# Substitutions in a minibinder directed at a bacterial four-helix bundle

The target is a bacterial four-helix bundle protein. Its site is a largely helical surface where aliphatic side chains and tyrosines lie among charged residues.

Target sequence: MAQYEHLPIYKLTYDLLIRTMTATKDFPREYKYTLGQKMKDEIIELVVLIYKANSAVDKEQHIAMILERVQVIQLLMRLSHDMKILTRKHYAAIAEMTDSLARQAQGWQKSSGKRKPERDQVAANSGA

Starting binder, 64 residues: SEFKKLKKKLERYQSNPHAVIEAIRKLLREVLKAMSRADDEEEDEYEDLFLAVFPLLLDIAINQ

Modelled complex:
Amino acid sequence: MAQYEHLPIYKLTYDLLIRTMTATKDFPREYKYTLGQKMKDEIIELVVLIYKANSAVDKEQHIAMILERVQVIQLLMRLSHDMKILTRKHYAAIAEMTDSLARQAQGWQKSSGKRKPERDQVAANSGA
Amino acid sequence: SEFKKLKKKLERYQSNPHAVIEAIRKLLREVLKAMSRADDEEEDEYEDLFLAVFPLLLDIAINQ
Repeated sequence: MAQYEHLPIYKLTYDLLIRTMTATKDFPREYKYTLGQKMKDEIIELVVLIYKANSAVDKEQHIAMILERVQVIQLLMRLSHDMKILTRKHYAAIAEMTDSLARQAQGWQKSSGKRKPERDQVAANSGA
Repeated sequence: SEFKKLKKKLERYQSNPHAVIEAIRKLLREVLKAMSRADDEEEDEYEDLFLAVFPLLLDIAINQ
């Protein structure tokens, strides 16, 4: 089990923050400190959750929370784009980053071993 | 021996990554709040501070 596989998820989170800072810099002021600030808050929380998942023996709950935070970020970005606050180019770049983050967290969730082994589960349930 | 004990005590406090992570998270949130009250020039300064501090959070998180 390669724990250093989590280093790319930190890099993606950093890149996501940098792009979000750039994208929100020109938000109208009334959205900059509501939607824009919430986006940055969520990304700070992502780093903390990744740290907690990396440190914990039982990672599943922390990884589930990472996936939830990514979904919140995706919603905020989609909403901002639909409201024409977030440009199409920024939205496309951010969407690719959050999709990549979600895929990495999902892979991490599977490798944490919290999915019941199919062979052991079948044997226990069916007596076979 | 007494100096070694004191040194270990200080290192133990400084090597508490959970407390450092939480302190940096709190600082980053305070910087975001300060940006909302800043004029345009002050906002750029807070953004620079945010971008200087955020990598520290990452570095500490990664090195655990």

Nothing here rests on binding measurements: every structure and outcome is computed.

Initially, binder helix 3 lays Phe50, Phe54 and Leu58 across target Tyr10, Tyr14, Leu17, Met21, Ile44 and Val47, while helix 2 runs from target Tyr51 to Tyr33. Each mutant derives from the best design so far, the current lead.

## R25A and L32M

Relative to the starting design, R25A with L32M keeps predicted affinity near baseline. Ala25 gives up a salt bridge to target Glu45 but escapes the like charge of Lys52, while Met32 reaches target Asp41 and Ile44. These changes may cancel, and neither is retained.

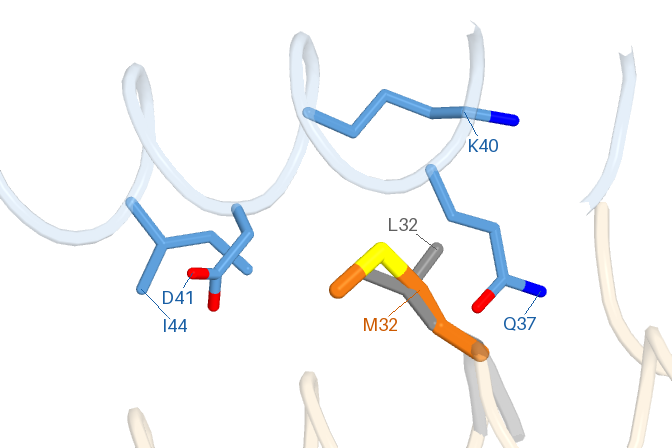
L32M beside target Gln37, Lys40, Asp41 and Ile44, with the old side chain gray, the new orange and target residues blue. The close-ups each come from a single predicted structure, whose polar contacts are dashed; the text goes by what most predictions agree on, which may be fewer bonds.

## P17H, E47Q, L57F and L58A

Once P17H, E47Q, L57F and L58A are introduced, predicted binding becomes far weaker. No reliable pose emerges. Previously, Glu47 paired with target Lys25 and both leucines met target Val47, so lost charge and disturbed packing are plausible causes.

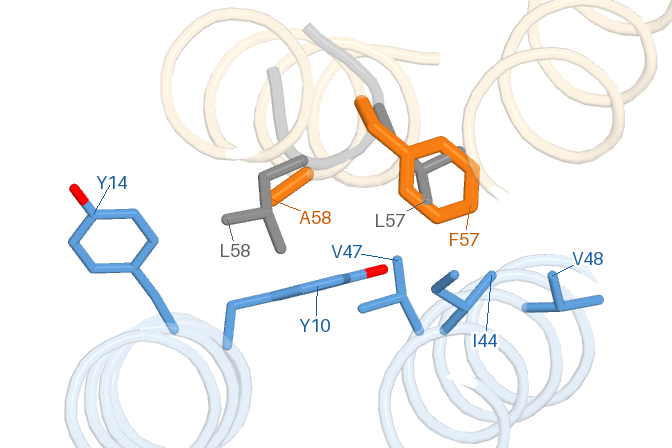
L57F and L58A near target Tyr10, Tyr14 and Val47.

## I21V and S36R

I21V and S36R make the modelled binder bind far better. Val21 still contacts target Tyr51, and Arg36 target Tyr33. Elsewhere, binder Asp59 gains a hydrogen bond to target Tyr10, and binder Phe54 shifts from target Ile44 to Ile43. The binder may be seated differently, though neither substitution can be credited alone. This mutant becomes the current lead.

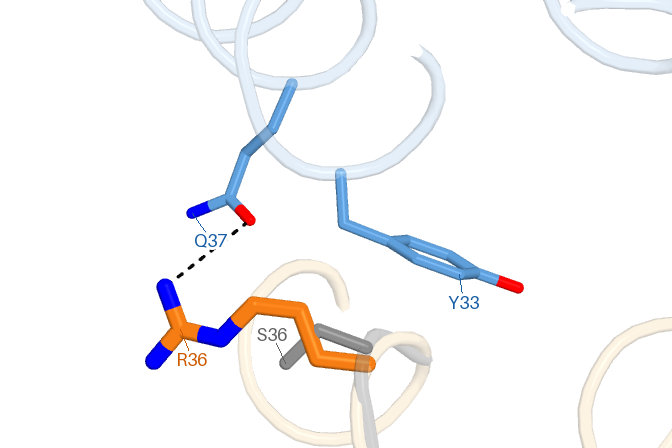
S36R beside target Tyr33 and Gln37.

## L32M and M35Q

According to the prediction, L32M with M35Q leaves the binder far worse at holding the target. In the lead, Leu32 rests against target Gln37, Lys40 and Asp41, and Met35 grazes target Met21 and Tyr33. The mutant cannot be placed reliably, leaving the loss unexplained.

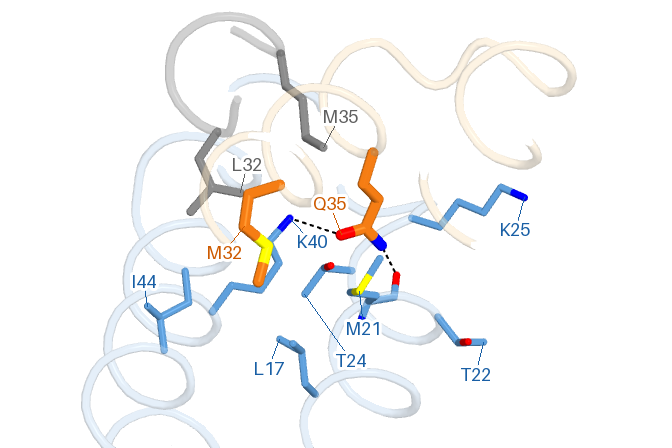
L32M and M35Q with target Met21, Lys25, Lys40 and Ile44.

## L56T and Q64N

With L56T and Q64N, the binder is expected to bind far less avidly. Position 56 has no persistent target contact in either form, while the shorter Asn64 keeps target Tyr51 but loses Asn54. Threonine's low helix propensity might also unsettle helix 3.

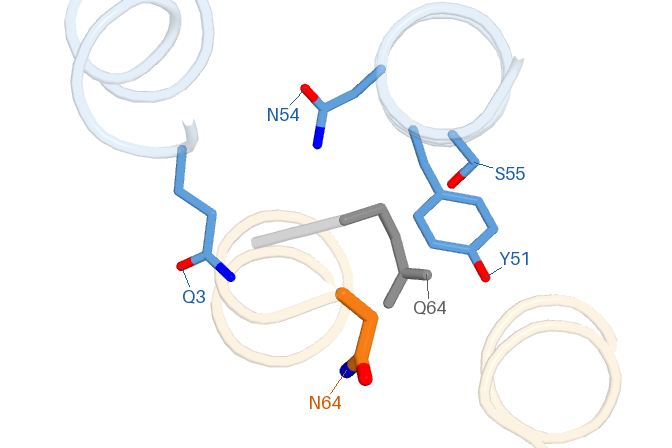
Q64N near target Tyr51 and Asn54.

## L32M and Q64N

L32M with Q64N greatly weakens predicted binding. Met32 adds contact with target Ile44 and a backbone hydrogen bond to Gln37. However, Asn64 again loses target Asn54, and binder Ile62 again loses target His6, suggesting that this lead depends on its C-terminal contacts.

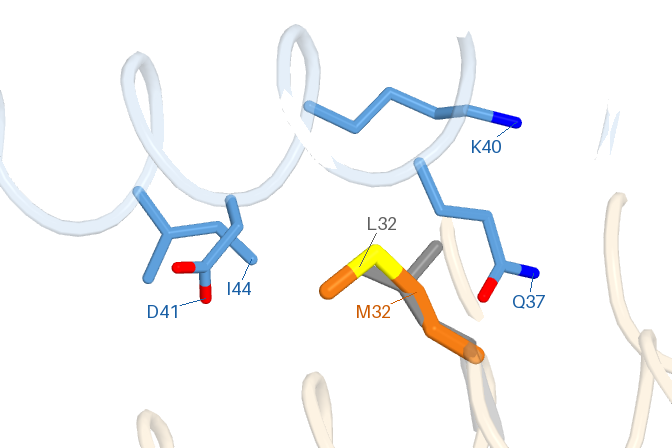
L32M among target Gln37, Lys40, Asp41 and Ile44.

## P17I and F50Y

Against the current lead, P17I with F50Y sharply lowers computed affinity. Ile17 engages target Tyr51 more fully, and Tyr50 keeps phenylalanine's partners, target Leu17, Met21 and Ile44. The contacts do not explain the loss, although burying a hydroxyl among nonpolar side chains could be costly.

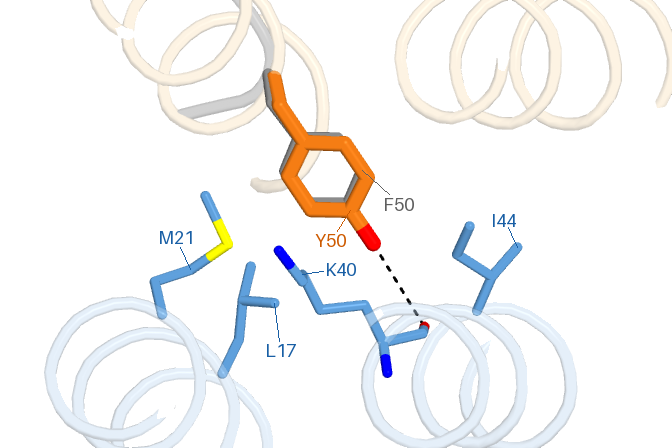
F50Y against target Leu17, Met21 and Ile44.

## R36K and I62A

Once R36K and I62A are in place, the design is a weaker binder in the prediction. Lys36 retains target Tyr33, while Ala62 trades target His6 for Gln3 and Tyr4. Helix 3 also loses contacts with target Thr13 and Ile43, which the new interactions may not repay.

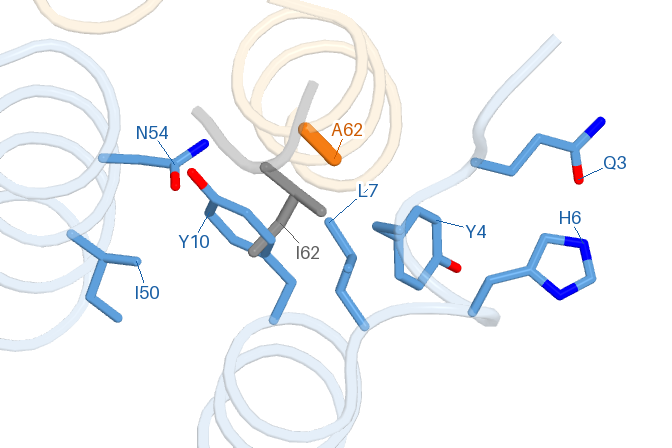
I62A near target Gln3, Tyr4, His6 and Tyr10.

## E43Q and L58M

E43Q and L58M make predicted binding far worse. Neutral Gln43 keeps its hydrogen bond to target Tyr33 but loses the salt bridge to Lys32, and Met58 loses target Thr13. Binder Asp44 also parts from target Lys25, so reduced electrostatic attraction may contribute.

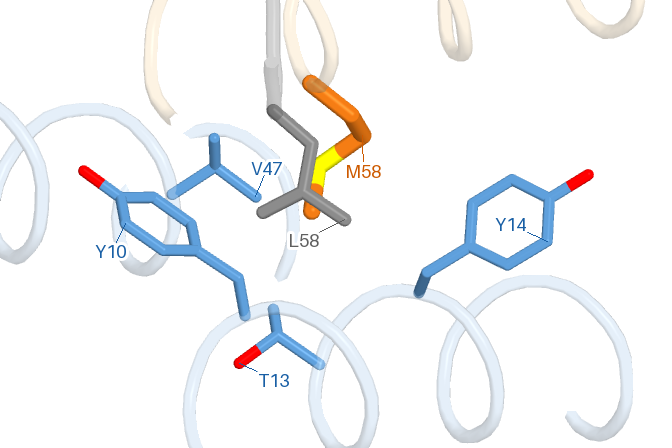
L58M beside target Tyr10, Thr13, Tyr14 and Val47.

## E47A, F54Y, L57R and L58A

By the calculation, E47A, F54Y, L57R and L58A leave the binder much less able to hold the target. Its placement is uncertain. The substitutions remove the charge that paired with target Lys25 and make the side chains around target Val47 smaller or more polar, probably eroding the hydrophobic interface.

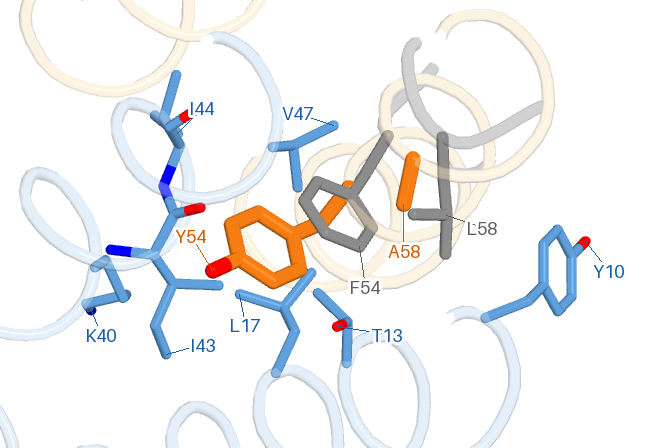
F54Y and L58A, superimposed on the lead's pose, near target Tyr10, Leu17 and Val47.

## R36V and D44G

With R36V and D44G, the modelled binder may well bind less avidly. Val36 still meets target Tyr33, but Gly44 forfeits the salt bridge to target Lys25. Both new residues also favor helices less than those they replace, which may add to the cost.

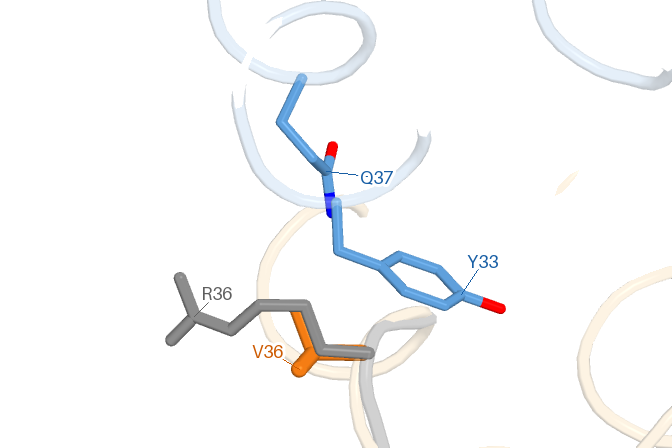
R36V beside target Tyr33 and Gln37.

## V20T and L32M

V20T with L32M strengthens predicted binding. The longer Met32 adds target Ile44 to leucine's contacts and gains a backbone hydrogen bond to target Gln37. Position 20 makes no lasting target contact before or after, so any contribution from it is presumably indirect. Both substitutions enter the current lead.

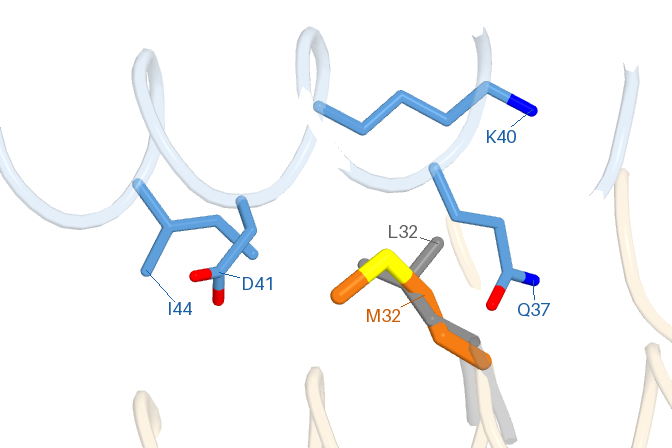
L32M with target Gln37, Lys40, Asp41 and Ile44.

## E43Q and F54Y

Compared with the new lead, E43Q with F54Y lowers predicted affinity. Gln43 loses salt bridges to target Arg29 and Lys32. Tyr54 forms a hydrogen bond to the backbone of target Thr13 but leaves Ile44, and the new bond apparently fails to offset these losses.

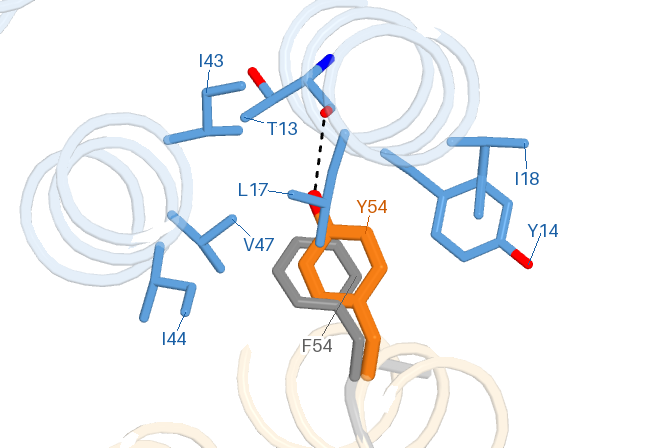
F54Y among target Thr13, Tyr14, Leu17 and Ile44.

## R25M, R29H, D44E and A61Y

Once it carries R25M, R29H, D44E and A61Y, the design is predicted to be a far weaker binder. No dependable complex results. The replaced arginines paired with target Asp41 and Glu45, and Ala61 sat against target Tyr10 and Tyr51, so lost attraction and crowding are both possible.

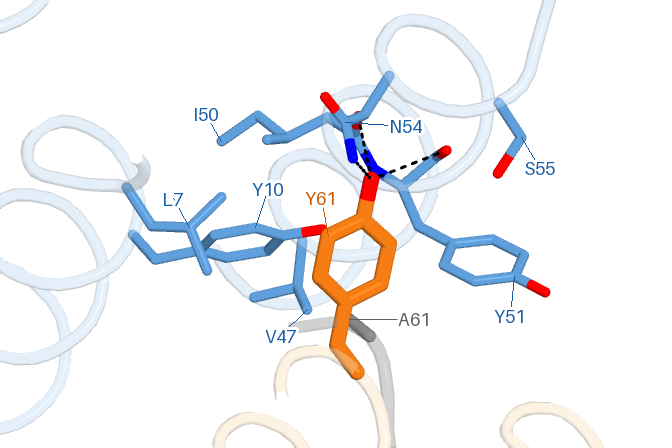
A61Y near target Tyr10, Ile50 and Tyr51.

## M32L and Q64N

M32L and Q64N make little difference to computed binding. Leu32 loses target Ile44 but keeps the backbone hydrogen bond to Gln37, suggesting that methionine is dispensable. Gln64 only brushes the target in this lead, which may be why asparagine is now tolerated. The lead is unchanged.

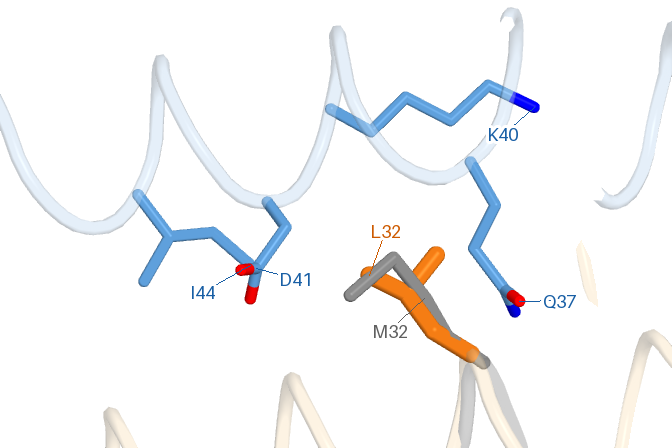
M32L beside target Gln37, Lys40, Asp41 and Ile44.

## R25H, M35N, D44Q and Q64R

According to the prediction, R25H, M35N, D44Q and Q64R loosen the binder's hold. His25 loses the salt bridge to target Glu45, Asn35 withdraws from target Tyr33, and Gln44 offers target Lys25 only a hydrogen bond. Arg64 stays peripheral, and the other changes may act cumulatively.

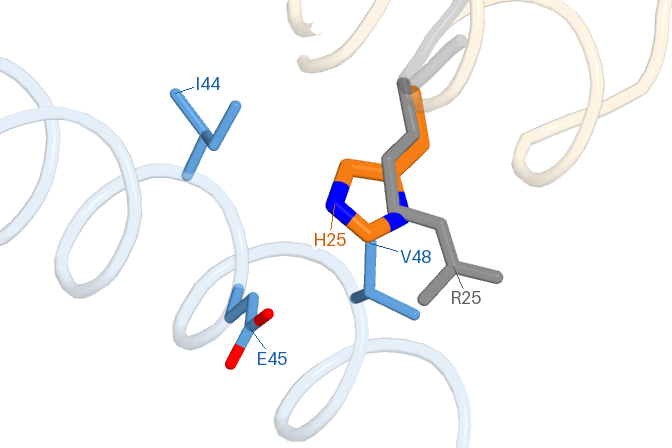
R25H near target Ile44, Glu45 and Val48.

## E43V and L58V

With E43V and L58V, the binder is expected to bind much as before. Val43 loses glutamate's polar interactions but stays against target Tyr33, and Val58 loses target Tyr14. In possible compensation, binder Glu47 pairs with target Lys32 and binder Pro55 covers target Tyr14. Neither substitution is kept.

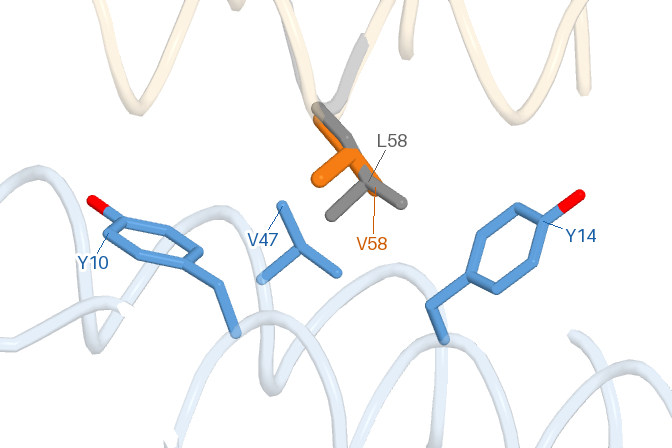
L58V beside target Tyr10, Tyr14 and Val47.

## S15A, R25A, M35Q and E47D

Together, S15A, R25A, M35Q and E47D strengthen predicted binding. Gln35 keeps target Tyr33 and adds a hydrogen bond to Gln37, while Asp47 preserves the contacts with target Met21 and Lys25. Ala25 gives up target Glu45, which binder Arg29 still engages, and Ala15 lies outside the interface. The new bond or helix stabilization by alanine may help, but no contribution is isolated. All four are carried forward.

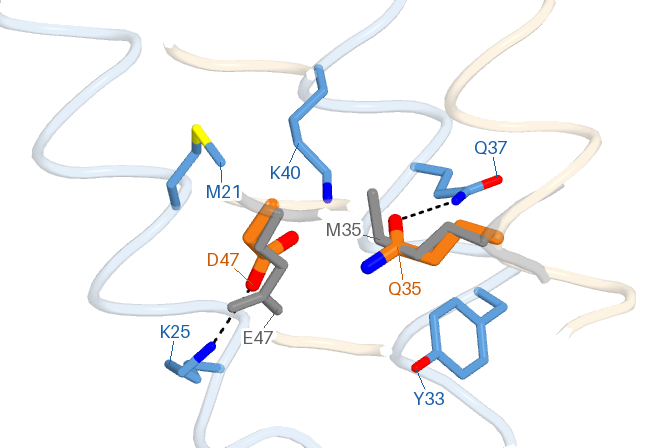
M35Q and E47D with target Met21, Lys25, Tyr33 and Gln37.

## The resulting design

The best design carries S15A, V20T, I21V, R25A, L32M, M35Q, S36R and E47D. It is predicted to bind far better than the starting binder, through a confidently modelled interface.

Final sequence: SEFKKLKKKLERYQANPHATVEAIAKLLREVMKAQRRADDEEEDEYDDLFLAVFPLLLDIAINQ

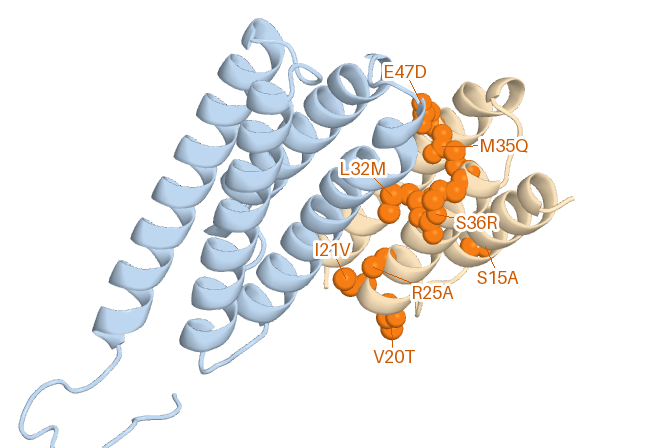
The final complex, with the target pale blue, the binder pale orange and substituted side chains as orange spheres.

## What the target asks of a binder

The predictions favor a nonpolar face on binder helix 3. Phe50, Leu51, Phe54, Leu57 and Leu58 cover target Tyr10, Tyr14, Leu17, Met21, Ile44 and Val47, and binder Ala61 and Ile62 extend this face. On helix 2, aliphatic Val21 and Leu28 meet target Tyr51 and Ile44, respectively.

Around this core, the favored designs offer complementary charge: acidic binder residues 40, 43, 44 and 47 face target Lys25, Arg29 and Lys32, and binder Arg29 faces target Asp41 and Glu45. Near target Tyr33 and Gln37, binder Met32, Gln35 and Arg36 combine long side chains with hydrogen bonding. Binder Arg25 and Glu43 appear replaceable when neighbors cover their partners.

The predictions argue against tyrosine at binder position 50 or 54, alanine at 58, bulk at 61 and replacement of Asp44, although each appears only alongside other substitutions. Context matters, since L32M and M35Q each occur in both improved and much poorer mutants.